User: The target is the DUF6630 domain-containing protein from Candidatus Methanoplasma termitum.

Target sequence: MHGSLLSIIEFLKDYKEPEKPKVPRIEGVKLNKQAMERFLVQLGANNVNAQRIVDMANSPSDNFEKNEKELRKYQILEPSKEMYLLFLVAVMEEDGIMATVDWKAEYSDVVYALKEISGISLESDDGGKHKRSTAEKILSVLNQEVESRTDKTIFVIGTDSDSYSFGLIEKDKLNELKKTGKELGIKVKQPKK

Starting minibinder: MARYLVIIHYEENSEDRDKEREEIRERIKEFIKQVLPDLGIPEEDYRMRILSSPFSPYISVKIKIFKDFPREVIEELARRIEKFGMRVYYEEE

The predicted pose of the binder on its target:
Amino acid sequence: MHGSLLSIIEFLKDYKEPEKPKVPRIEGVKLNKQAMERFLVQLGANNVNAQRIVDMANSPSDNFEKNEKELRKYQILEPSKEMYLLFLVAVMEEDGIMATVDWKAEYSDVVYALKEISGISLESDDGGKHKRSTAEKILSVLNQEVESRTDKTIFVIGTDSDSYSFGLIEKDKLNELKKTGKELGIKVKQPKK
Amino acid sequence: MARYLVIIHYEENSEDRDKEREEIRERIKEFIKQVLPDLGIPEEDYRMRILSSPFSPYISVKIKIFKDFPREVIEELARRIEKFGMRVYYEEE
């Protein structure tokens, strides 16, 4: 353990961080804290700090500067209007209630991600059947099994990125989540076939 | 458990963003899928997440490695990533 930490420190001594481009101050968006709290409750994430997410939305540049190291861990490398949404998804991933896959993720990667948040035992080998499918198409196929075996369905949060961030919700609660999402400017949908 | 996080910045004056970014993502994915097994880290021992935004000048890759590996492996991985034209961070969780 200590030897691994020292090796990491020595490695970082030789690394030179690329020069960051100057980013203009990013004007925030106004989010209703109570709506964010409801959204988090609907996601089953009651212990997530809604105020941090609202702060990220209201003052993205200031909050990026204050939290740059933590945000880098989440692959958030500059301030933006959408930073609060990327942060929300990242925190949900840490809590194990959401996952993110690349839009061209392989079938086994999507199955692994879904298993991590659901505990559902799914076959990882599709025999190459979905080799040319997008991750959203794969999620749509897997959602048929989720819906047949459970009272839940897969939802996707639009993050305006080359990835699909998804979670599970009870089928009869999806419309409520969509409505609260709309109040926050968050697009909640099911994976398209 | 040691973890190896790679954040790869691709800075580009991109004027044909859609197709060029897709090609670059595939090249990065292919490169990582070749390099990690060559260094003794097979596909079952890591997870890769590639993230980009149409508004960002970069593509980032996070690699989570589930097993310990020697310092020489870390250093060789970093050298190969830099030879590929990318920057690397290393962090432990």

Advisor: All structures and outcomes here are computed predictions, plausible but untested by experiment.

User: What do L5Y, R49K and S53A do together?

Advisor: They are predicted to be harmless but no help, so the starting design remains the running best. Y5, on strand 1, reaches the target's K73. On strand 2, K49 keeps arginine's salt bridge to target E93 but drops its side-chain hydrogen bond to Q75. Loop residue 53 only grazes target D160 either way. The binder shifts, and its E91 loses a salt bridge to target R72.

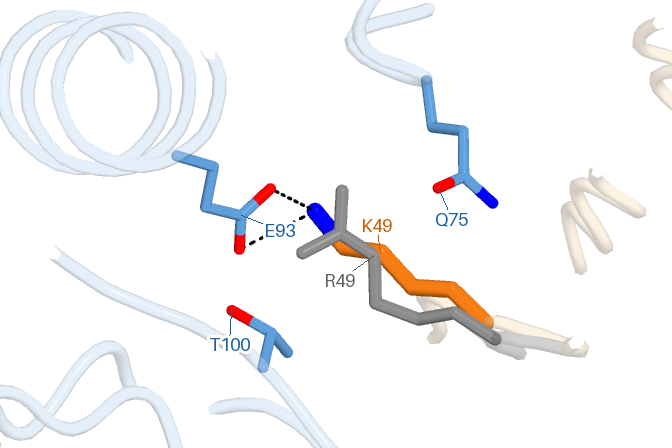
R49K beside target Q75, E93 and T100, with the old side chain gray, the new one orange and target residues blue. These views use one predicted model apiece and draw its polar contacts as dashes; a bond that most other predictions lack is treated as absent in the text.

User: How about R27I, F55Y and S56L?

Advisor: This mutant is predicted to stabilize the complex and becomes the running best. The old loop residues hardly reach the target, whereas Y55 lies against its E82 and D160, and L56 meets its L86. Position 27, in helix 1, makes no lasting contact before or after. As the binder resettles, its Y10 hydrogen-bonds to target E78 and its Y58 to the backbone of target Q75. Better loop packing may explain the gain, though no swap is isolated.

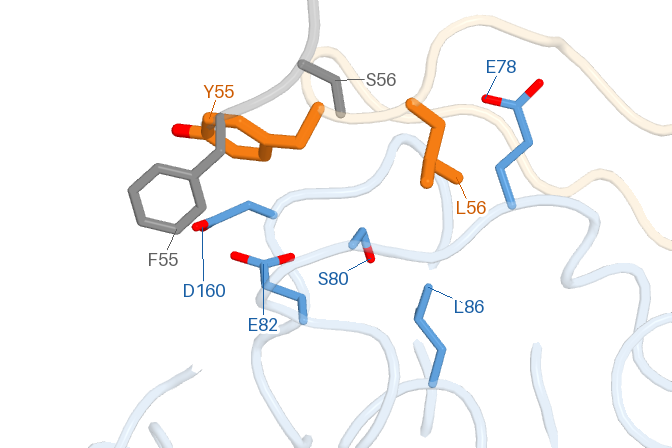
F55Y and S56L among target E78, S80, E82, L86 and D160.

User: What if Y55F restores the phenylalanine?

Advisor: That is predicted to be helpful, and it carries forward with I27 and L56. The ring leaves target E82 but stays against D160, whose backbone gains a hydrogen bond from binder S53. The tyrosine hydroxyl seems unnecessary, suggesting that the previous gain comes from one or both of the other swaps.

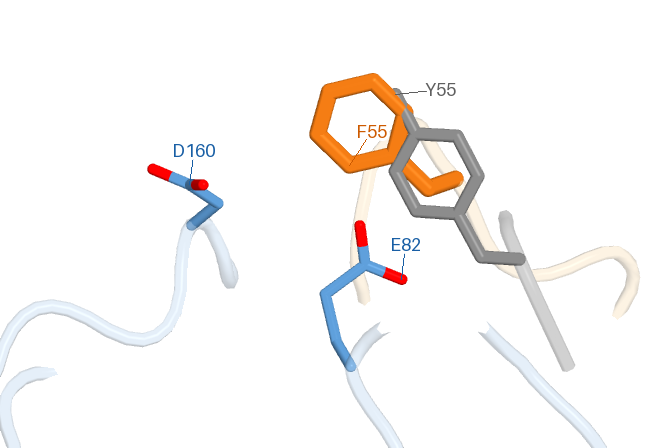
Y55F with target E82 and D160.

User: And S52N, in the same loop?

Advisor: It is predicted to be harmful, so S52 stays. Serine hydrogen-bonds to target D162 through both backbone and side chain. Asparagine keeps a side-chain bond but loses the backbone pairing. Binder R21 also loses its salt bridge to D162, and binder I50 and S53 their bonds to target S163 and D160. The longer side chain probably disturbs the close fit between the loops.

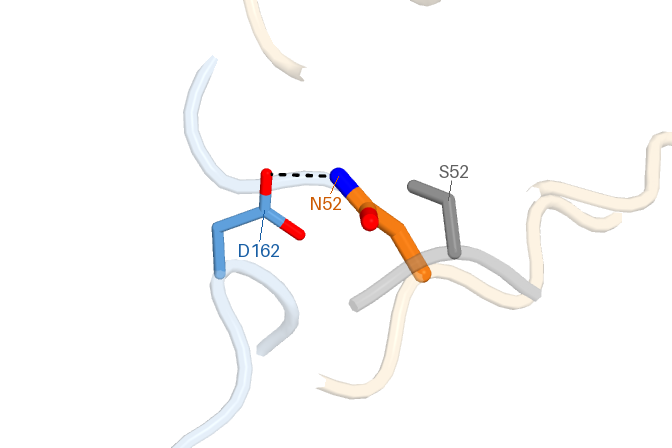
S52N next to target D162.

User: What happens with V61E, on strand 3?

Advisor: The swap is predicted to destabilize the complex severely and is dropped. Valine only brushes target Q75, and the mutant cannot be placed reliably, so contacts explain little. A charge here may disrupt the binder's own hydrophobic packing.

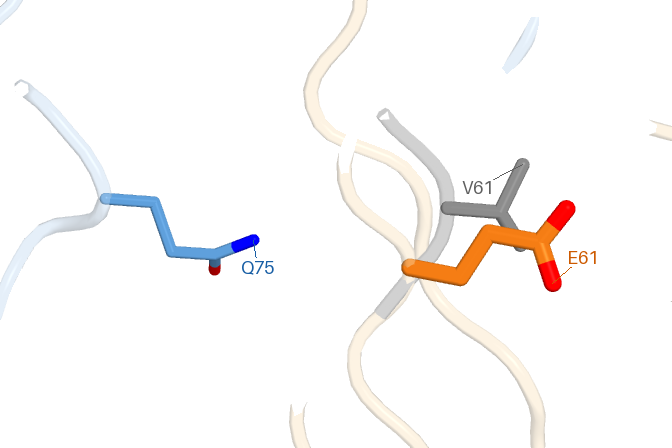
V61E near target Q75.

User: Back in the loop, how does S53N fare?

Advisor: The prediction is that it harms binding, and the running best stands. Asparagine still rests against target S161 but lacks serine's hydrogen bond to the D160 backbone, and binder F55 comes away from D160. There may be too little room for the amide.

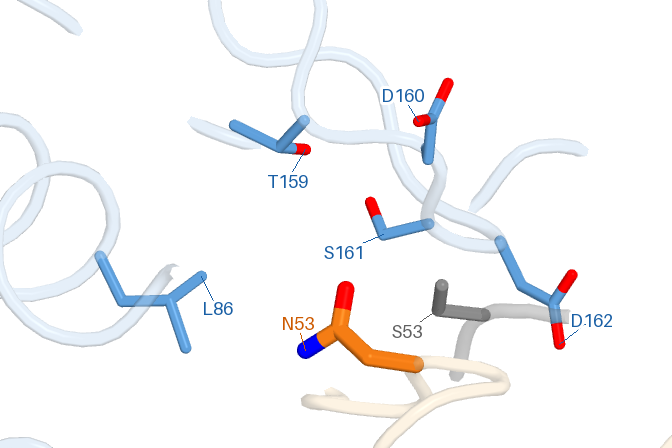
S53N with target L86 and T159 through D162.

User: What about E75K, in the binder's helix 2?

Advisor: It is predicted to be very harmful and is not kept. Neither side chain touches the target consistently in this comparison, while binder Y10 and R25 actually gain contacts with target P18 and D162. The contacts don't explain the cost of this charge reversal.

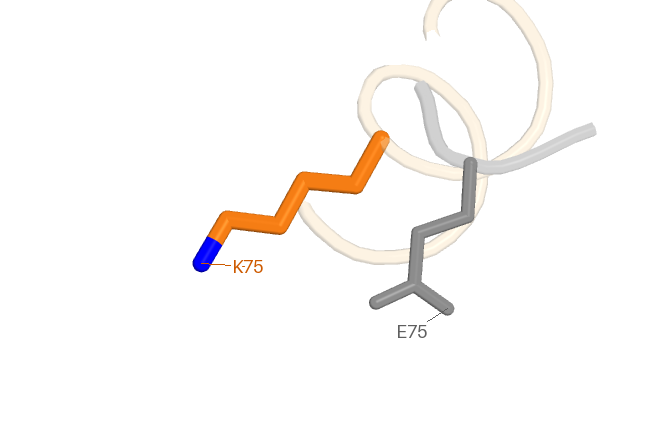
E75K, with no target residue near enough to draw.

User: What does S60Y do on strand 3?

Advisor: Strong destabilization is predicted, so serine remains. S60 nestles against target Q75, hydrogen-bonding through backbone and side chain. With tyrosine, no dependable bound arrangement emerges, plausibly because the ring cannot fit that close approach.

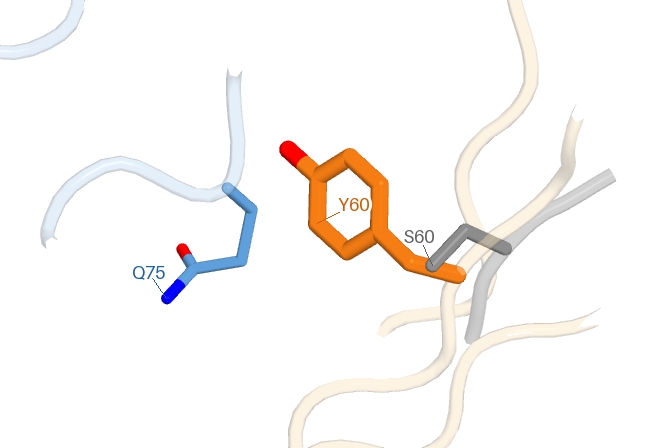
S60Y beside target Q75.

User: And S60T?

Advisor: This too is predicted to be very harmful and is discarded. Threonine touches target Q75 but loses serine's hydrogen bonds. The binder shifts, breaking its R49 backbone bond to Q75 and the salt bridges from its R21 and K29 to target D162 and D102, although other contacts form. Even an added methyl group appears to crowd this site.

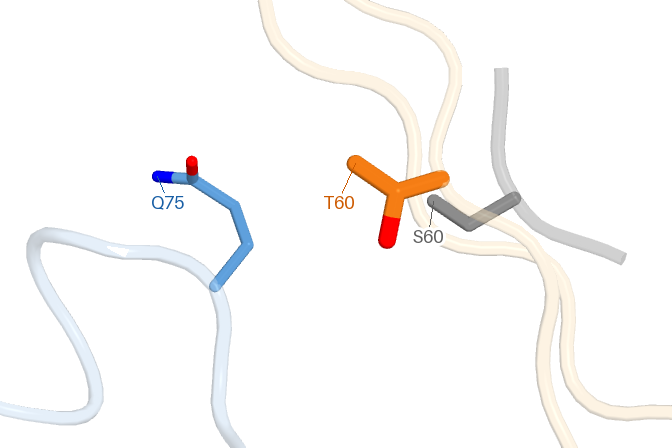
S60T beside target Q75.

User: How does S53A do alone?

Advisor: It is predicted to stabilize the complex and joins the running best. Alanine gives up the hydrogen bond to target D160 but stays against S161, while binder F55 gains contact with target S80, E82 and L86. Given the asparagine result, small size seems to matter more than hydrogen bonding here. The first mutant includes this swap without benefit, so its effect may depend on the accompanying residues.

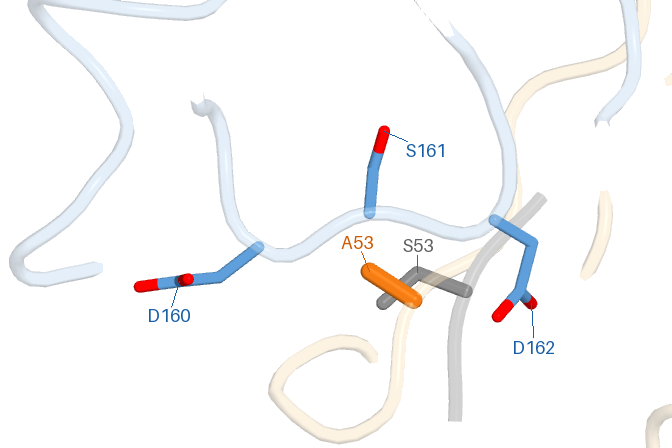
S53A with target D160, S161 and D162.

User: And R49K alone?

Advisor: Predicted binding is about unchanged, and R49 stays. Lysine preserves the salt bridge to target E93 and the backbone hydrogen bond to Q75, losing the side-chain bond to Q75. Either positive residue apparently serves.

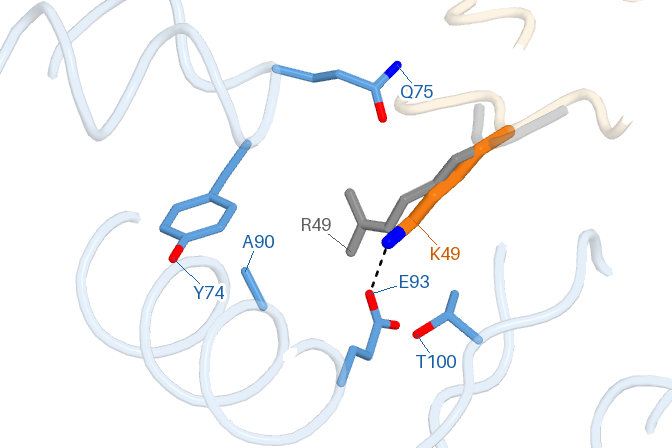
R49K among target Y74, Q75, A90, E93 and T100.

User: What does E22D change in helix 1?

Advisor: It is predicted to be harmless, without displacing the running best. Glutamate forms a salt bridge with target K104, whereas the shorter aspartate only skims W103 and K104. That bridge probably contributes little.

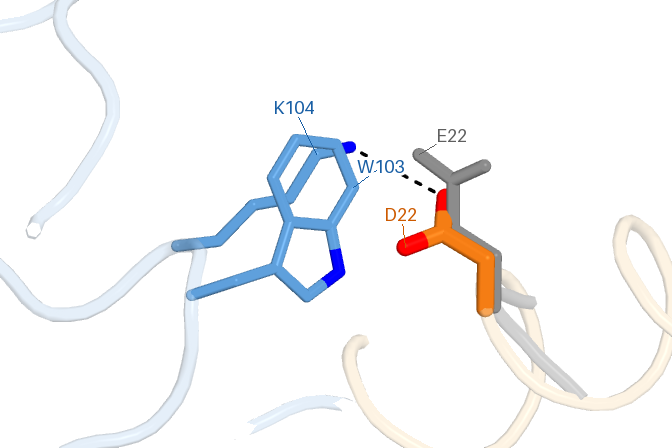
E22D near target W103 and K104.

User: What about combining P54V, S60E and R87H?

Advisor: Together they are predicted to destabilize the complex greatly, and none is kept. Beforehand, loop residue P54 scarcely reaches target D160 and D162, R87 in another loop has no regular partner, and S60 bonds to target Q75. The mutant's placement is too uncertain to assign contacts. The other position 60 mutants make S60E the likeliest cause, but it is not isolated here.

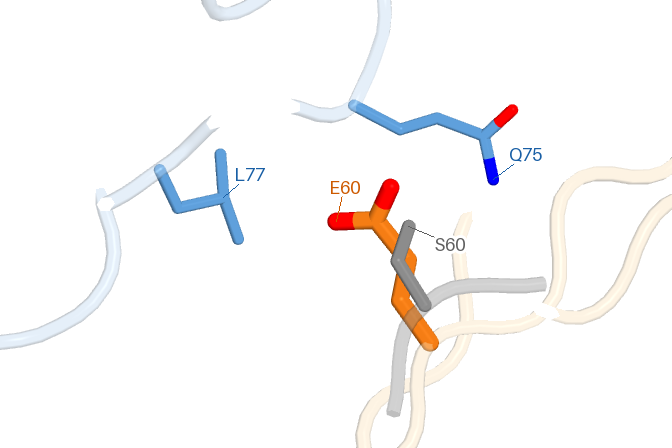
S60E with target Q75 and L77.

User: How does E22Q compare?

Advisor: It is predicted to be neutral, so E22 remains. Glutamine trades the salt bridge to target K104 for hydrogen bonds to W103 and D162, and leans against W103. A negative charge seems optional here.

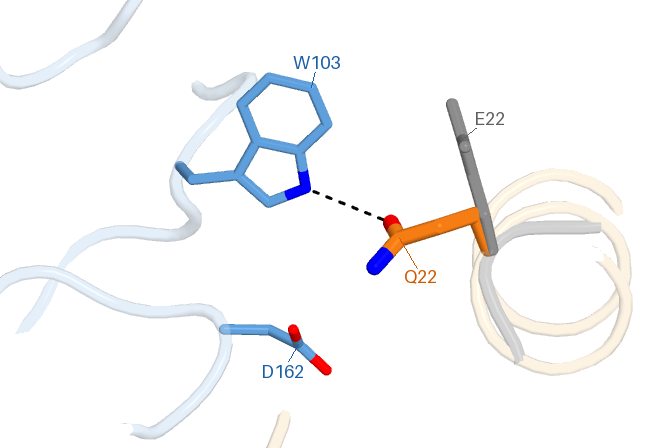
E22Q with target W103 and D162.

User: And R71A, in helix 2?

Advisor: The swap is predicted to be harmless, with no gain, and is not adopted. Neither residue holds a contact with the target, which fits that outcome.

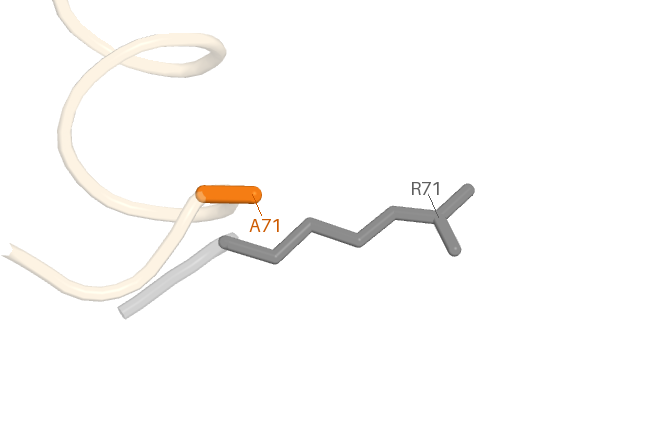
R71A, with no target residue near enough to draw.

User: Which design is best overall, and what does this target want?

Advisor: The best carries R27I, S53A and S56L, and is predicted to form a far more stable complex than the start, with a confidently modelled interface.

Final sequence: MARYLVIIHYEENSEDRDKEREEIREIIKEFIKQVLPDLGIPEEDYRMRILSAPFLPYISVKIKIFKDFPREVIEELARRIEKFGMRVYYEEE

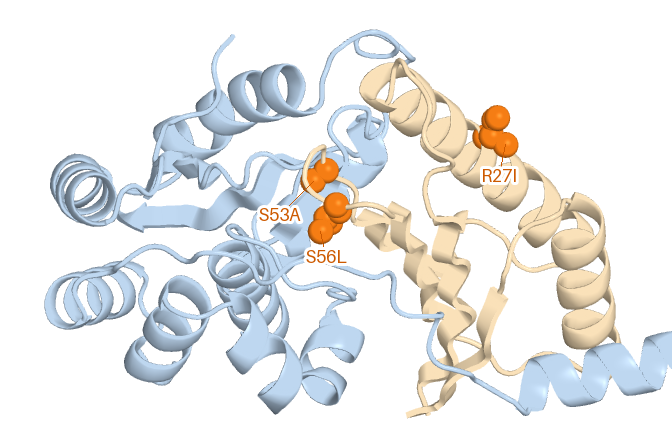
The final complex, with the target pale blue, the binder pale orange and side chains that differ from the start as orange spheres.

The predictions favor a close fit around target Q75, made by binder R49, L51, Y58, S60 and K62. Serine is strongly preferred at 60 among the residues tried, while 49 accepts arginine or lysine opposite target E93.

Against the target's D160 to D162 loop, they favor small residues, serine at 52 and alanine at 53, followed by phenylalanine at 55 reaching toward target L86. Leucine at 56 may help, but it is never separated from R27I and has no steady contact in the final complex.

Binder R21, R25, K29 and K33 supply positive charges for target D162, D102 and E106, though no swap tests them, and binder positions 22 and 71 tolerate the changes tried. The predictions argue against larger side chains at binder 52, 53 or 60, glutamate at 61, and lysine in place of E75, which lies against target L5 and I8 in the final complex.